User: What chemical problem does this site pose for an antibody?

Reply: The target, a DUF4402 domain-containing protein from Pseudomonadota, presents a face made mostly of strands. Small and hydrophobic side chains lie among polar ones and charges of both signs, so a binder must cover nonpolar patches while satisfying the polar groups beside them. All structures and binding outcomes here are computed estimates, untested by experiment.

User: I start from this Fv, with each chain numbered sequentially.

Target: MKSVVVALIALFTLHLAYNASSATTADISTHNSDQFYDINMEILVSGEITSKPRIILKVGGSGSIELSSDEDNYLIAVQTGSPQIESGEVLVPTSFDFTYETQGEAGKINTRMNLPLGQTVYLGSKTNMDGDVQLNASINVIAEAPKW

Starting design: VH: DVQLQESGPSLVKPSQTLSLTCSVTGDSITSGYWSWIRKFPGNRLEYMGYVYNDGDTYYNPSLKSRISITRDTSKNQYYLDLNSVTTEDTATYYCANYIDGYWGQGTLVTVSA VL: DIVLTQSPATLSVTPGNSVSLSCRASQSIDKILHWYQQKSHESPRLLIKYASWKESGIPSRFRGRGRGTRFRLSINSVETEDFGMYFCQQSDIYSPTFGGGTKLEIK

Here is the predicted structure of the unmutated complex.
């Protein structure tokens, strides 16, 4: 029973990176080179990183990643606000909704917080039958969308 | 399974404060968005506000001068206070965690003299 | 505030037929749009979130689509339990708002 848990966790490997639709229309802002957030996430199961999803959004933009496989489905939705300055630090208002559905088990992690730049922050966790699922994220400002 | 239940008075006089409690079972209110939503006669829904994270709040700007949403994590309850009510505040009030799809049954509050 | 306009206001249909409900946003909200069903004397029930993600337990005949300002909820082969009110909601972190609703009723 316990040894099967580790094998199932490996199925959450993800290498998708999608941006909000606004990035593909590419009437790319010529105004400000700091107009994109690079959001890197970590999904951990029983303390082990199993996936590192990444999304690129215009500042204040929103987007989602949806993955469907034979056994597993998940959604990560991210909403962002404009950067705020508090006590000399840049903070980004963010909202995360991580929803997943696997063979017979569903779970959700959602939260809203103001993220500092460049730091990996714990967003939340959920106890599952096969171990705890945890979401972490970091956000940085970048000058232009990365190439694929 | 997560359950939410509203409690409080069904009748409030104009100029008074409407105070409601939402009791939550099956999940902790320390994470997620714990909201108040109301439905007016005529089926119009209005999002009133929420409490989240460490007790931070968002309030609908049309209500900002009158609304307060608070919580007690030791009781797993959160609260609505709406000051200076008028008959236009007559509605069915719902507590909800709308992202997770959990809603209370709703409680009708009538404001009349 | 972001205004959501639902159309039609009322939709009469014979069970077994398919319908499509419209929600239009006054400005782009990407996919941050949710659909609720509310039957008489019941609380709203979340059907679909983020335009297309069906919640657990929602029948396969329901499907959501859209991005930006135009969104649709489709119901294939309407069943008698599907009649009631349908609301869209946007959950922008600045100001969540609801649409005015579409009433789905038996013809």
């Amino acid at each position: 029973m316990k040894s099967v848990v580790v094998a199932l966790i490996a199925l959450f490997t993800l290498h998708l990176a999608y941006n909000a639709s606004s990035a593909t229309t590419a009437d790319i802002s010529t105004h400000n080179s700091d107009q994109f957030y690079d959001i890197n996430m970590e999904i951990l199961v029983s303390g082990e990183i199993t996936s590192k999803p990444r999304i690129i959004l215009k500042v204040g933009g929103s987007g989602s990643i949806e993955l469907s496989s034979d056994e597993d489905n998940y959604l990560i939705a991210v909403q962002t606000g404009s950067p705020q300055i508090e006590s000399g630090e840049v903070l980004v208002p963010t909202s995360f909704d991580f929803t997943y559905e696997t063979q017979g088990e569903a779970g959700k992690i959602n939260t809203r917080m103001n993220l500092p730049l460049g730091q990996t922050v714990y967003l939340g966790s959920k106890t599952n039958m096969d171990g705890d699922v945890q979401l972490n994220a970091s956000i940085n400002v970048i000058a232009e969308a990365p190439k694929w | 399974d997560v359950q939410l239940q509203e409690s409080g008075p069904s009748l409030v006089k104009p100029s008074q404060t409407l105070s409601l409690t939402c009791s939550v079972t099956g999940d902790s209110i320390t994470s997620g968005y714990w909201s108040w939503i109301r439905k007016f006669p005529g089926n119009r829904l209005e999002y009133m506000g929420y409490v989240y994270n460490d007790g931070d709040t968002y309030y609908n700007p049309s209500l900002k001068s009158r609304i307060s949403i608070t919580r007690d994590t030791s009781k797993n309850q959160y609260y609505l206070d709406l000051n200076s009510v008028t008959t236009e505040d007559t509605a069915t009030y719902y507590c909800a965690n709308y992202i997770d799809g959990y809603w209370g049954q709703g409680t009708l509050v009538t404001v009349s003299a | 505030d972001i205004v959501l306009t639902q159309s039609p206001a009322t939709l009469s249909v014979t069970p077994g037929n398919s319908v499509s409900l419209s929600c239009r946003a006054s400005q782009s909200i990407d996919k941050i749009l949710h659909w609720y069903q509310q039957k008489s004397h019941e609380s709203p029930r979340l059907l679909i979130k983020y335009a297309s993600w069906k919640e657990s337990g929602i029948p396969s005949r329901f499907r959501g689509r859209g991005r930006g300002t135009r969104f649709r909820l489709s119901i294939n082969s309407v069943e008698t339990e599907d009649f009631g009110m349908y609301f869209c909601q946007q959950s922008d972190i600045y100001s969540p708002t609801f649409g005015g609703g579409t009433k789905l009723e038996i013809k």

Light-chain D92 only grazes target Q79. Would D92Y make predicted binding worse or better?

Reply: Worse. The mutant has no reliable pose, and so faint an original contact does not explain the loss.

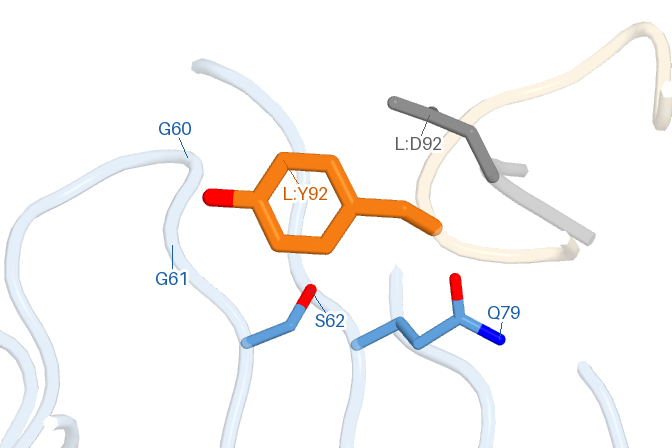
Light-chain D92Y is overlaid on the earlier pose near target S62 and Q79, with the old side chain gray, the new orange and target residues blue. Each close-up shows one of several predicted models, with close polar atoms joined by dashes; the text counts only contacts that most of the models share.

User: Heavy-chain Y33, Y50 and Y52 all touch target R112, and Y33 hydrogen-bonds to target S95. Is Y33K/Y50R/Y52M predicted to be worse than the current lead?

Reply: Yes, far worse, with no dependable pose. Trading aromatic rings for positive charges beside an arginine plausibly hurts, though no single replacement can be blamed.

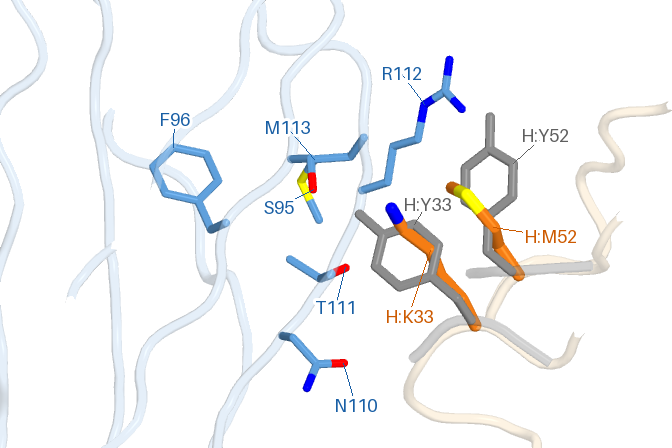
Heavy-chain Y33K and Y52M are overlaid on the earlier pose near target S95 and R112.

User: Up, down or flat: how does heavy-chain Y33H alone, changing that partner of target S95 and R112, affect modeled binding?

Reply: Flat, so the lead stays. Histidine still packs on target R112 and hydrogen-bonds to target N110 instead of S95, apparently an even trade.

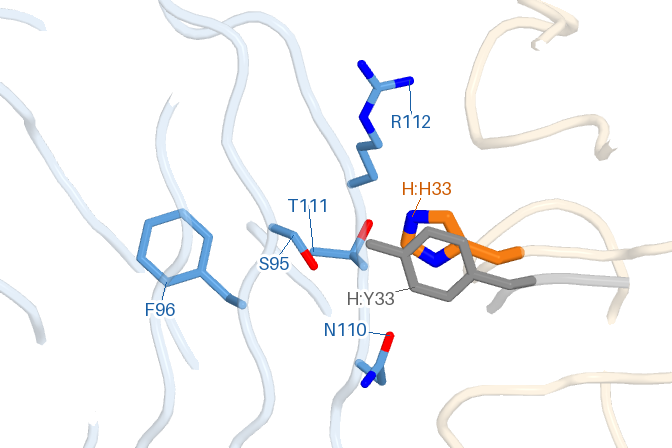
Heavy-chain Y33H is shown with target S95, N110 and R112.

User: Light-chain D30 rests against target S62. Would ordering D30R be expected to give me a better binder?

Reply: No, a far worse one, without a settled pose. Arginine's length or reversed charge may be responsible, but the contacts cannot say.

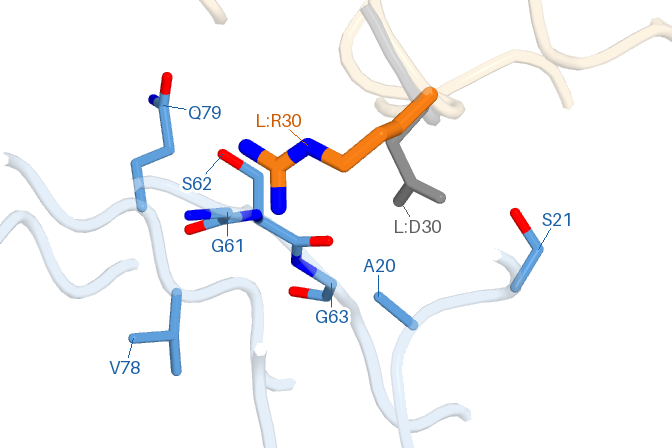
Light-chain D30R is overlaid on the earlier pose near target S62 and G63.

User: Heavy-chain D100 packs on target K108, bonds to it through the backbone, and hydrogen-bonds to target N110. Would D100G worsen or improve predicted binding?

Reply: Worsen it greatly, leaving the pose uncertain. Glycine removes a carboxylate well suited to a neighboring lysine and may also loosen the loop.

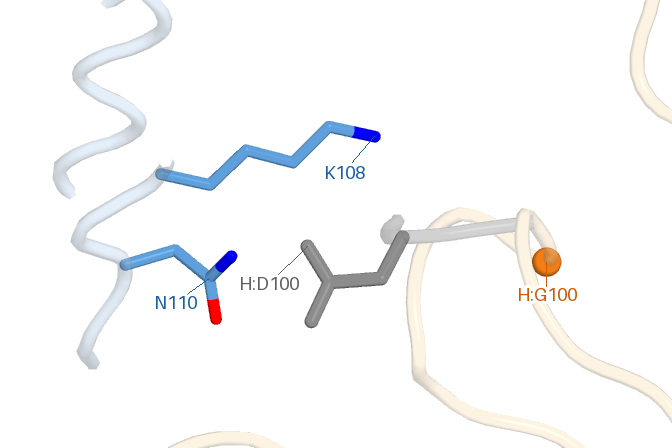
Heavy-chain D100G is overlaid on the earlier pose near target K108 and N110.

User: Heavy-chain I99 brushes target D97 and N110. Is I99K worse than the current lead in the models?

Reply: Yes, far worse, and no convincing pose emerges. Despite the nearby aspartate, a partly buried charge may cost more than it gains.

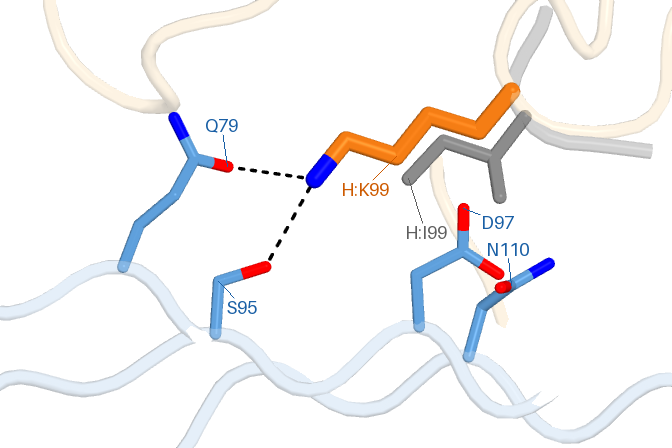
Heavy-chain I99K is shown with target D97 and N110.

User: Light-chain D30 meets target S62, light-chain S91 makes a backbone hydrogen bond to target Q79, and light-chain Y94 has no stable contact. Is D30Y/S91R/Y94P up, down or flat?

Reply: Sharply down in the prediction, with no trustworthy pose. Extra bulk or a proline-constrained loop could be responsible, but these effects are inseparable here.

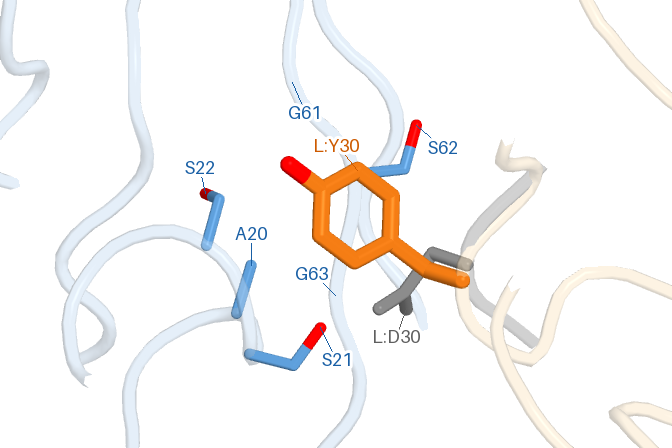
Light-chain D30Y is overlaid on the earlier pose near target S62 and G63.

User: Heavy-chain Y52 packs on target R112, heavy-chain D56 makes no steady contact, and light-chain I32 touches target S62. Would heavy-chain Y52F/D56G with light-chain I32F give a better binder?

Reply: Yes, a better one is predicted, and it becomes the current lead. Heavy-chain F52 keeps the packing, heavy-chain G56 stays clear of the target, and heavy-chain G32 gains a backbone bond with target N110. Light-chain F32 spreads across target S62, G63, A77 and Q79. Small residues likely leave room for its ring, though the credit belongs to the set.

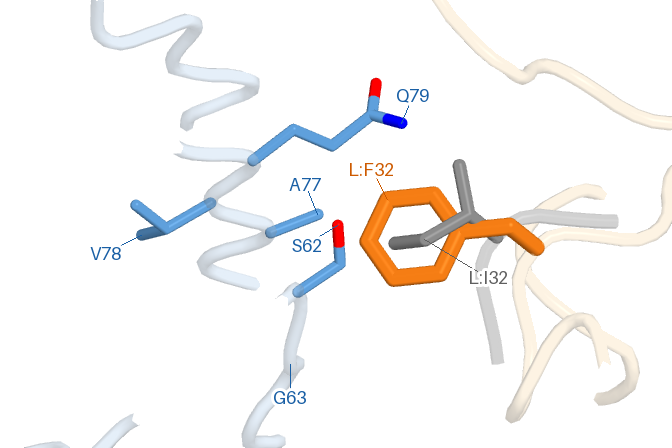
Light-chain I32F is shown with target S62, G63, A77 and Q79.

User: In this lead, light-chain Y94 skims target P93 and R112. Would Y94N make computed binding worse or better?

Reply: Better, so it is carried forward. The asparagine itself hardly reaches target R112. However, heavy-chain Y33 now packs on target S95, while heavy-chain N53 packs on target M113 and forms a backbone bond with target R112. Removing the ring may let the heavy chain settle closer.

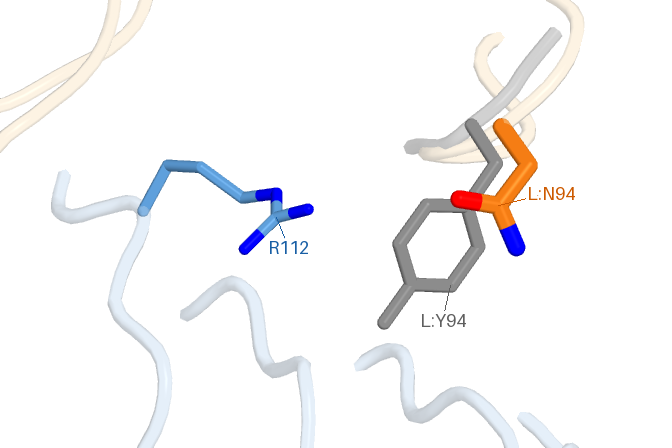
Light-chain Y94N is shown near target R112, with the old binder overlaid on the new pose.

User: Light-chain D30 now barely reaches target S62 and G63, and light-chain F32 covers the patch around target A77. Light-chain Y50 packs on target L75, A77 and D97, hydrogen-bonding to the aspartate. Is D30L/F32D/Y50L predicted to be worse?

Reply: Yes, far worse, with an unresolved pose. Together they remove the rings and a hydrogen-bond donor while putting charge on a largely nonpolar patch, any of which could contribute.

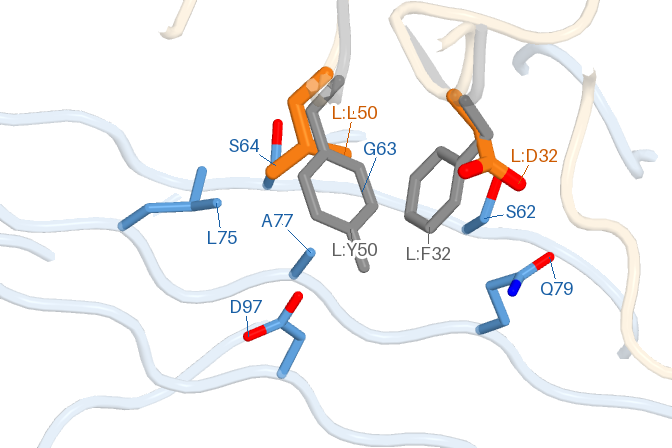
Light-chain F32D and Y50L are overlaid on the earlier pose near target L75, A77 and D97.

User: Heavy-chain Y33 lies against target S95 and R112, hydrogen-bonding to the serine. Is Y33W up, down or flat?

Reply: Up in the models, making it the current lead. Tryptophan covers target S95, N110, T111 and R112. Salt bridges appear from heavy-chain D27 to target K126 and from heavy-chain D54 to target R112. The broader packing and charge pairs seem to outweigh lost hydrogen bonds, including those to target S95 and from heavy-chain Y50 to target R112.

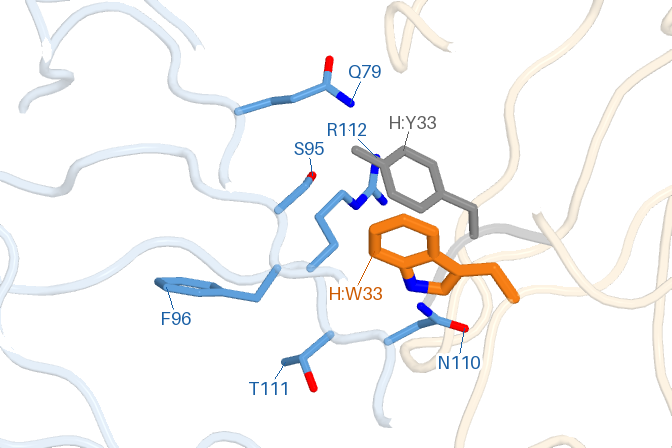
Heavy-chain Y33W is shown with target S95, N110, T111 and R112.

User: Heavy-chain W33 and light-chain F32 cover those patches, while light-chain I29 has no lasting contact. Would heavy-chain W33Y with light-chain I29V/F32I give a better predicted binder?

Reply: No, a far worse one. Heavy-chain Y33 packs only on target R112, and light-chain I32 loses target G63 and A77. Light-chain V29 stays out of contact, and the heavy-chain D54 salt bridge disappears. Reduced aromatic coverage is the likely cause.

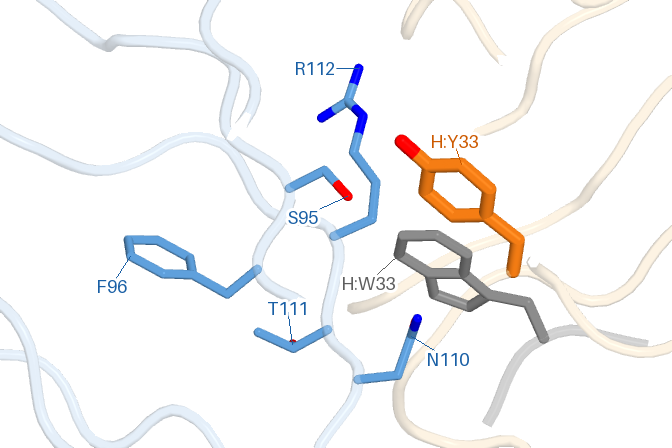
Heavy-chain W33Y is shown with target S95, N110, T111 and R112.

User: Heavy-chain N53 packs on target T111 and bonds to the backbone of target R112. Light-chain D92 grazes target Q79, while light-chain I93 packs on target Q79 and S95, with a backbone bond to Q79. Would heavy-chain N53D with light-chain D92N/I93F be worse or better?

Reply: Better by prediction, and it takes the lead. Heavy-chain D53 retains its contacts, while light-chain F93 keeps only the backbone bond. Light-chain N92 hydrogen-bonds to target S62, and light-chain N94 now bonds to target Q79 and S95. This polar network may explain the gain, although no replacement is isolated.

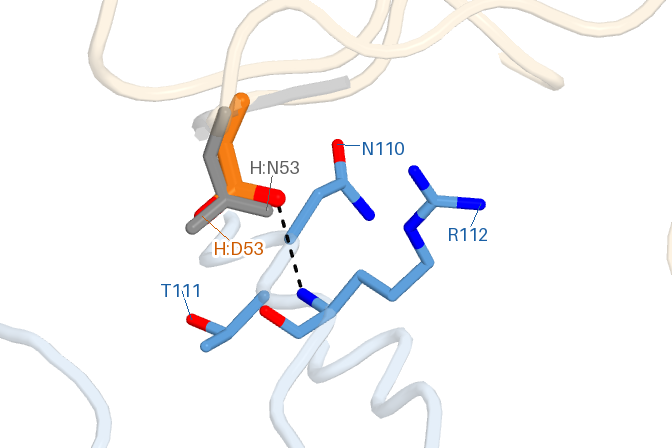
Heavy-chain N53D is shown with target N110, T111 and R112.

User: Heavy-chain W33 still spans target S95 and N110 through R112. Is W33S expected to be worse than the current lead?

Reply: Yes, worse, so tryptophan stays. Serine scarcely reaches target R112, the pose shifts, and heavy-chain D27 and S31 lose their bonds to target K126. The ring probably helps position the surrounding loops.

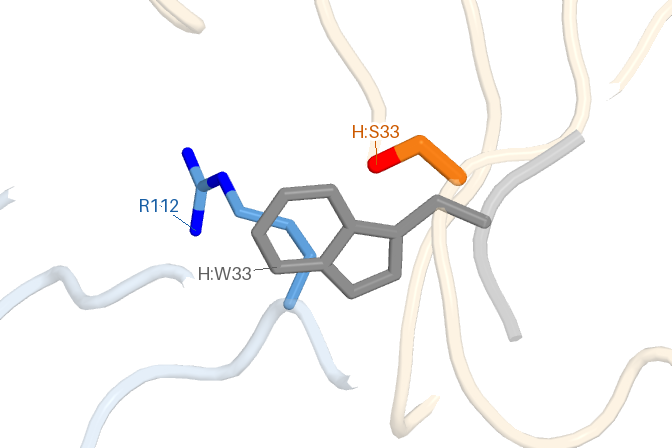
Heavy-chain W33S is shown near target R112, with the old binder overlaid on the new pose.

User: Which design comes out best overall?

Reply: The one carrying heavy-chain Y33W/Y52F/N53D/D56G and light-chain I32F/D92N/I93F/Y94N. It is predicted to bind far better than the start, with a confidently modeled interface.

Final design: VH: DVQLQESGPSLVKPSQTLSLTCSVTGDSITSGWWSWIRKFPGNRLEYMGYVFDDGGTYYNPSLKSRISITRDTSKNQYYLDLNSVTTEDTATYYCANYIDGYWGQGTLVTVSA VL: DIVLTQSPATLSVTPGNSVSLSCRASQSIDKFLHWYQQKSHESPRLLIKYASWKESGIPSRFRGRGRGTRFRLSINSVETEDFGMYFCQQSNFNSPTFGGGTKLEIK

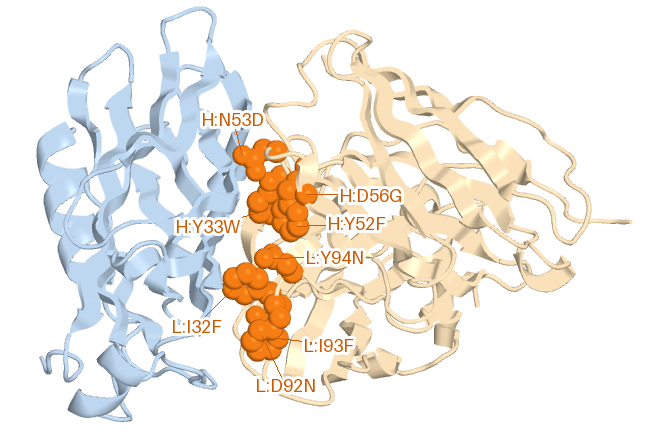
The final complex shows the target in pale blue, the binder in pale orange and changed side chains as orange spheres.

User: What does this target want from a binder?

Reply: The predictions favor broad aromatic coverage. Heavy-chain W33 and F52 pack on target R112, light-chain F32 covers target G63 and A77, and light-chain Y50 and W53 lie against target L75. Around these, they favor acids at heavy-chain 27, 54 and 100, pairing with target K126, R112 and K108 respectively. Asparagines at light-chain 92 and 94 supply hydrogen bonds to target S62, Q79 and S95.

The models discourage stripping away those rings, glycine at heavy-chain 100, tyrosine at light-chain 92, and positive charge at heavy-chain 99 or light-chain 30.